A minibinder against a Nitrosomonas ParB/Sulfiredoxin domain-containing protein

The starting design is a 64-residue, three-helix minibinder that lies against helices near the C-terminal end of its target, a ParB/Sulfiredoxin domain-containing protein from Nitrosomonas. All structures and outcomes described here are computed predictions, not measurements.

Target sequence: MKNSTKNNIIKVSSLELDLNLIDEDPDQPRTEFDPVRLQELSDTIRLRGVKTPISVHPHPKIEGRFILNHGARRFRASLLAKKKTIPAFIDTDYSKVDQIIENLQRDALTPREIADFIGYQYSKGFRNVEISKMIGKSPAFVSQHYLLLNLPKSIAAVFDAGRTQDVIVINSLVNAFKEAPEIVIDWLNNSEQEITRGSVKILRQFIKTEGKQIVETNSEPNTKTPNSKKKENKLYYSTDELLFLLNKFHKKIDSQNQFLAKALDNLTKQERNNLSTLLDKLVNFAKE

Starting design: MSEEERRKDFFKTLAEFLYLLTNILSRSGLISDEEAEEFYEMIKVIKKSDSARLAKEFIKILFN

Positions up to 64 below belong to the binder, and higher numbers to the target. Binder helix 1 lays F10, T13 and F17 along a largely hydrophobic target surface that includes L278, L282 and F285. The following loop sets L30 against Q256, F259 and L260. Helix 2 covers L245 and F249 and forms salt bridges from E35 to K252 and from E38 to K248. Helix 3 rests on L242, L243 and L246.

1. The sequence containing S28N is predicted to bind the target more tightly than the starting design. Serine at this position in helix 1 only grazes target A263, whereas asparagine packs against it. The longer side chain probably closes a small gap while remaining polar. This variant becomes the parent sequence, the best design so far, on which further trials are built and judged.

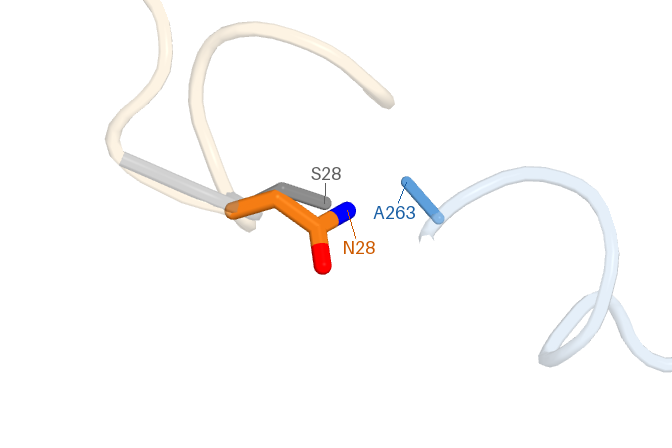
S28N beside target A263, with the old side chain in gray, the new one in orange and the target in blue. Throughout, dashed lines are the polar contacts of just the one model drawn; the text follows the consensus of the predictions, so the two can differ.

2. Put simply, E16S, K47R and F58M together are expected to make this binder stick more tightly. S16 keeps the contact with target L278, and position 47 has no lasting contact before or after. In helix 3, methionine retains L242 and L246 but gives up L243, which binder I61 picks up, and a salt bridge from D9 to K281 is regained. A flexible side chain may suit these leucines better than a rigid ring, although no single substitution can take the credit. All three enter the parent sequence.

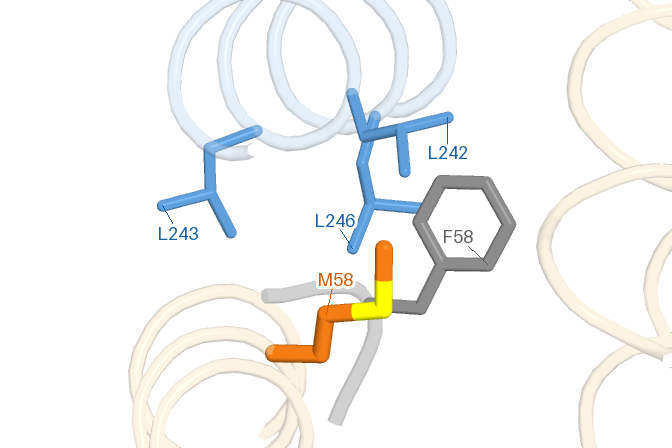
F58M with target L242, L243 and L246.

3. Combining R6F, N28Y and M58Y makes predicted binding worse. F6 still meets target F285 but cannot form arginine's salt bridge to E288, while Y28 stays on A263. Y58 leaves L242 for packing and a hydrogen bond with H250. The binder shifts, and its L18 and I61 lose L246. The new hydrogen bond apparently does not repay the lost charge pair and packing, and the parent sequence stands.

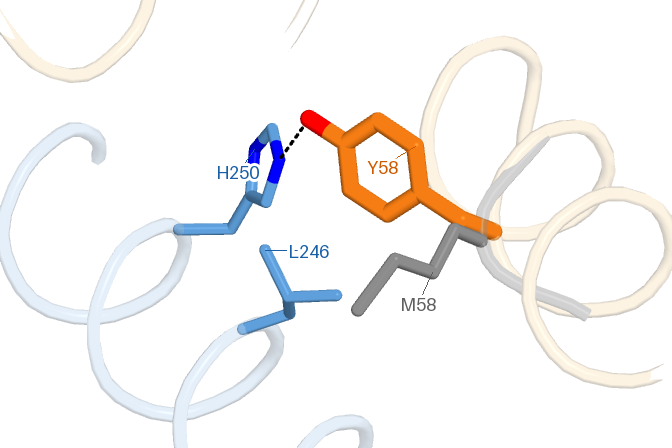
M58Y with target L246 and H250.

4. All told, the I31Y variant is computed to bind far more weakly. Isoleucine in the loop rests on target K252, and tyrosine reaches F249 as well. However, binder L25 loses F249 and L30 loses L260. The large ring seems to gain its contact by crowding its neighbours, and it is not kept.

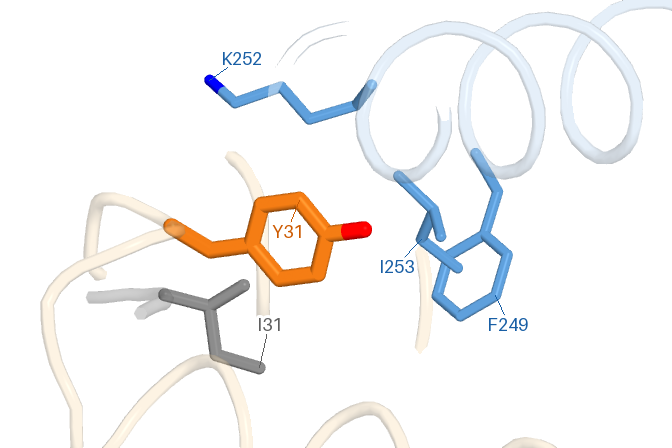
I31Y with target F249, K252 and I253.

5. The sequence containing E35A, E38D and L62A is predicted to bind much more loosely. Both salt bridges from helix 2 disappear: A35 has no charge to offer target K252, and D38, one carbon shorter than glutamate, holds neither K248 nor L245. In helix 3, A62 falls short of L246, and the binder moves. Each shortening plausibly contributes, and none is carried forward.

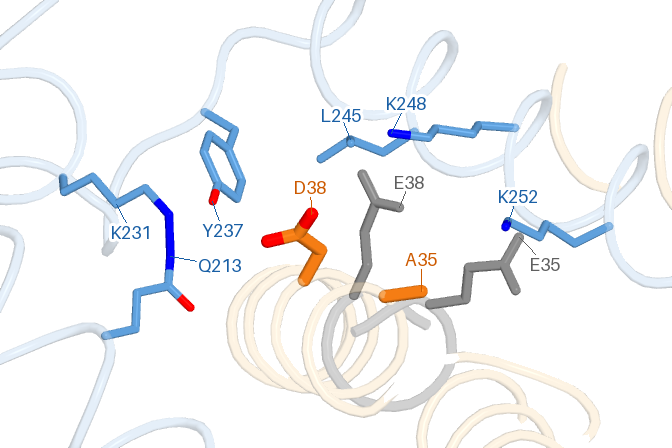
E38D and E35A with target residues including L245, K248 and K252.

6. With A55M, the binder is expected to stick about as before. Alanine in helix 3 has no steady partner, while methionine reaches target F285 in a shifted pose. Helix 1 already covers that ring in the parent sequence, which may be why another contact adds little. Alanine stays.

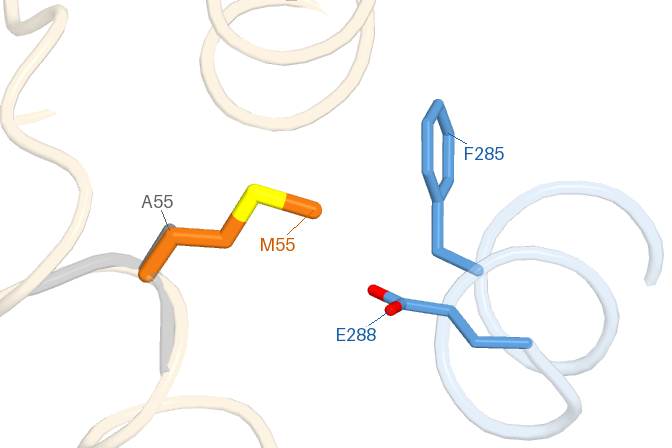
A55M with target F285 and E288.

7. L30I makes little difference to modelled binding. The loop leucine touches target Q256, F259 and L260, and its backbone hydrogen-bonds to Q256. Isoleucine, branched closer to the backbone, loses that bond and L260 as the binder resettles. The remaining packing on Q256 and F259 appears sufficient, but the parent sequence keeps leucine.

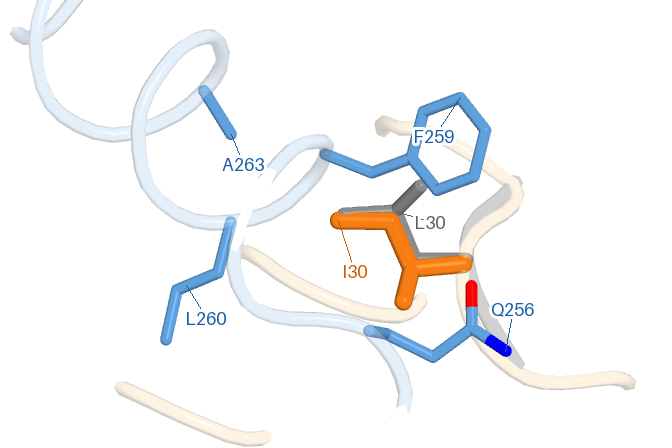
L30I with target Q256, F259, L260 and A263.

8. Overall, the variant with F17W, E35Q and F39I is predicted to bind more weakly. W17 meets the same target leucines as phenylalanine, and I39 still touches F249. Neutral Q35 loses the salt bridge to K252, and a change of pose takes binder L30 off Q256. The missing charge is a likely cause, though the altered hydrophobic shapes may also matter. The set is dropped.

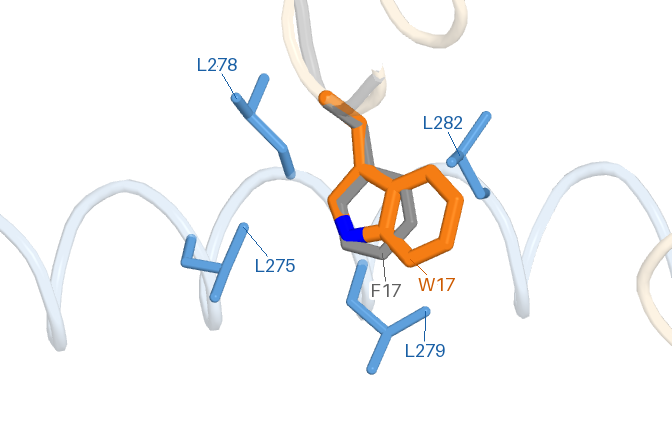
F17W with target L275, L278, L279 and L282.

9. The sequence containing L14A binds with about the same computed tightness. Alanine in helix 1 only brushes target L282, on which leucine rests. The binder shifts, losing contacts that include the D9 salt bridge to K281, while its R53 and L54 gain T239. These changes may offset each other. The parent sequence is unchanged.

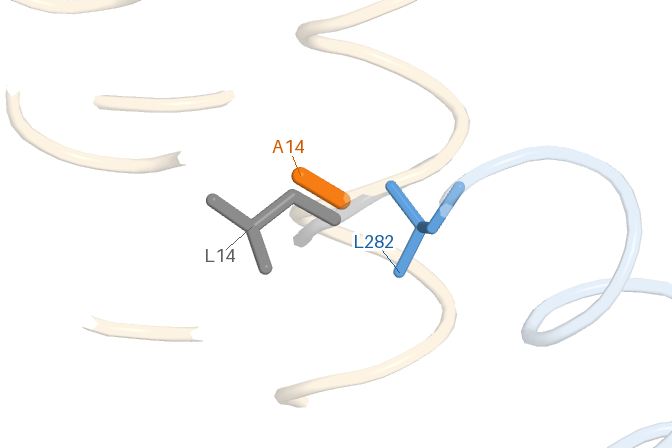
L14A beside target L282.

10. Put simply, F39Y, E41Q and I46L are predicted to leave the binder sticking much as before. Along helix 2, Y39 preserves the aromatic contact with target F249, Q41 settles closer against Y237, and position 46 still only skims L242. These conservative substitutions leave the interface nearly intact, and they are not adopted.

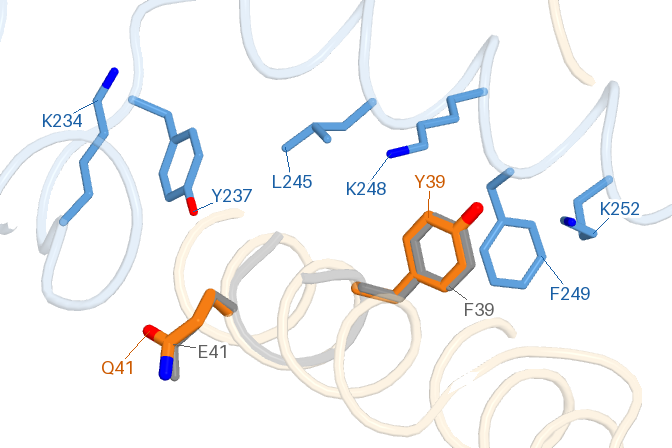
F39Y and E41Q with target residues including Y237 and F249.

11. Introducing D9E, L54I and F63L worsens modelled binding. E9 keeps its charge and its contact with target F285, but loses the salt bridge to K281. In the shifted pose, I54 trades L242 and L243 for T239. L63 retains only A286, whereas phenylalanine also covers L282 and V283. Thinner hydrophobic packing along helix 3 is a reasonable explanation, and the substitutions are discarded.

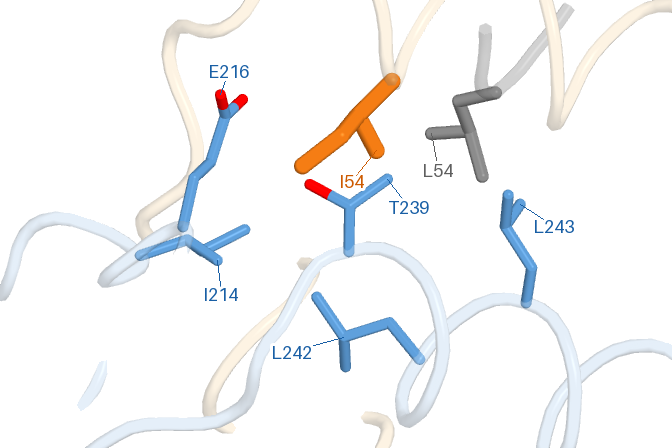
L54I with target residues including T239, L242 and L243.

12. All told, the variant with E4K, L20H and L25M is predicted to bind more strongly. All three lie in helix 1, where position 4 has no steady target partner. As the pose adjusts, H20 replaces leucine's packing on N274 and L275 with a hydrogen bond to N274, and M25 keeps F249 and I253. Giving the target asparagine a polar partner may help, but the trial does not isolate that effect. This variant becomes the parent sequence.

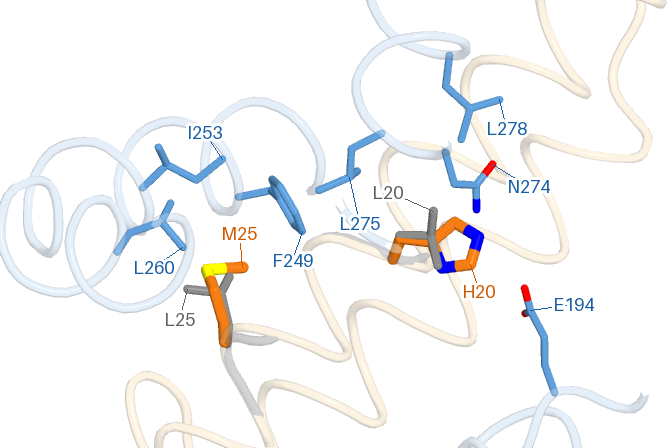
L20H and L25M with target residues including F249, I253, N274 and L275.

13. The sequence containing E57K is expected to bind about as tightly as the new parent sequence. Although the binder shifts, either residue in helix 3 leans on target L243. The contact probably uses the hydrocarbon stem common to both, leaving the charge unimportant. Glutamate is retained.

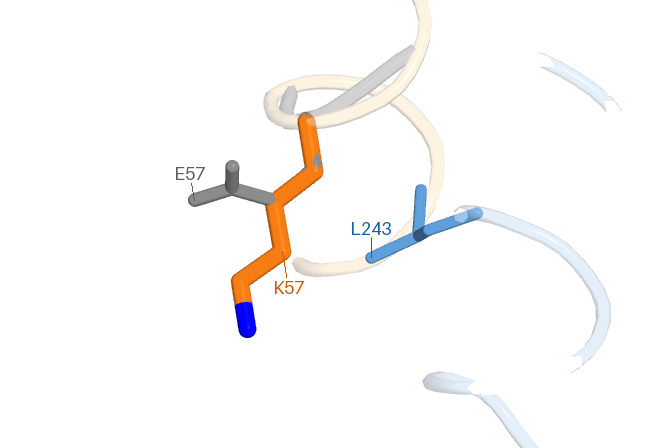
E57K beside target L243.

14. T22F makes the binder stick less tightly in the prediction. Threonine in helix 1 hardly reaches target F249, and phenylalanine makes only glancing contact with F249 and I202. Contacts appear elsewhere with Y237, T239 and L260, but binder L18 loses L246 and M58 loses L242. The ring may disturb existing packing without finding a seat of its own, and threonine stays.

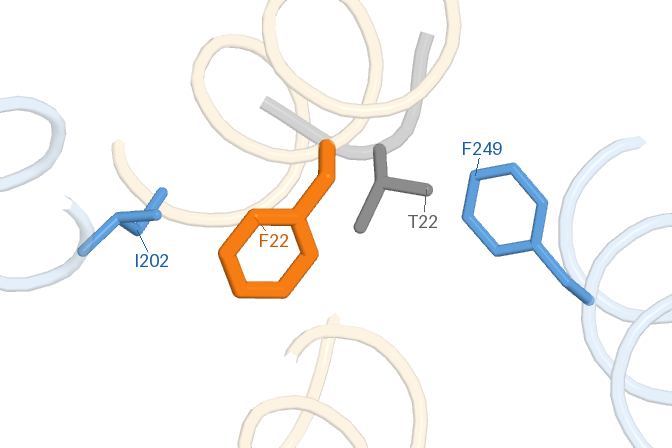
T22F with target I202 and F249.

15. L30V makes computed binding worse. The binder moves, and the smaller valine touches only target Q256, leaving F259 and L260. Since isoleucine keeps F259 and is tolerated in the earlier parent sequence, reaching that ring seems to be what matters at this loop position. Leucine is kept.

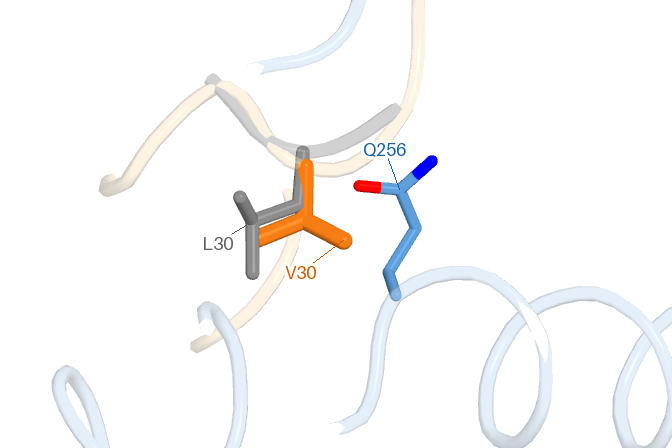
L30V beside target Q256.

16. Taken together, D9W, L18W and E38Y give a variant predicted to bind far more weakly. W9 and Y38 still lie against the target but forfeit the salt bridges to K281 and K248. W18 keeps F249 and loses L246. The binder is displaced, breaking the hydrogen bond from H20 to N274 and rearranging the contacts of helix 3. Lost charge and added bulk may both contribute, and the set is rejected.

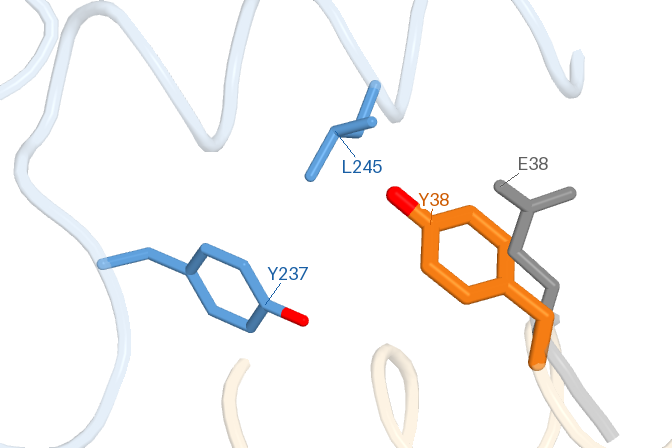
E38Y with target Y237 and L245.

The best design is the parent sequence established in trial 12, carrying E4K, E16S, L20H, L25M, S28N, K47R and F58M. It is predicted to bind far better than the starting design, and its interface is modelled with confidence.

Final design: MSEKERRKDFFKTLASFLYHLTNIMSRNGLISDEEAEEFYEMIKVIRKSDSARLAKEMIKILFN

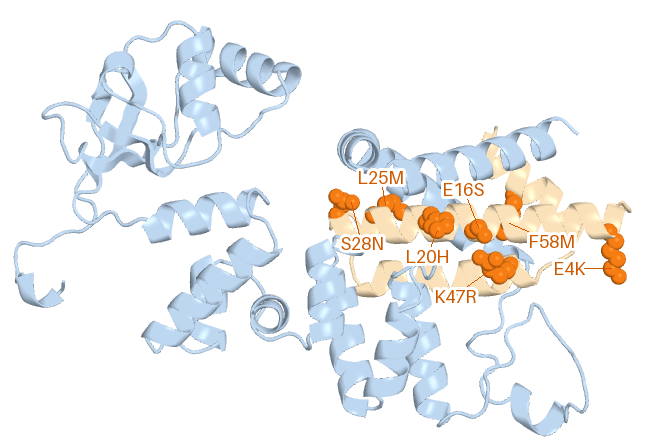
The final complex, with the target in pale blue, the binder in pale orange and side chains that differ from the start as orange spheres.

The predictions favor a binder that covers two hydrophobic stretches of this target. Binder F10, T13, F17 and F63 cover the stretch around L282, while L18, M25, F39, M42, L54, M58, I61 and L62 cover the one from L242 to I253. Position 30 does best with leucine or isoleucine, long enough to reach F259, and asparagine is preferred to serine at 28, opposite A263. Histidine at 20, methionine at 25 and 58, and glutamates at 35 and 38 facing K252 and K248 are also favored, though only on the evidence of combined substitutions. Positions 14, 55 and 57 tolerate the changes tried.

The predictions argue against aromatic rings at 22 and 31, valine at 30, and combinations that remove the helix 2 salt bridges or thin the packing of helix 3. Added bulk is best avoided wherever it displaces contacts that neighbouring residues already make.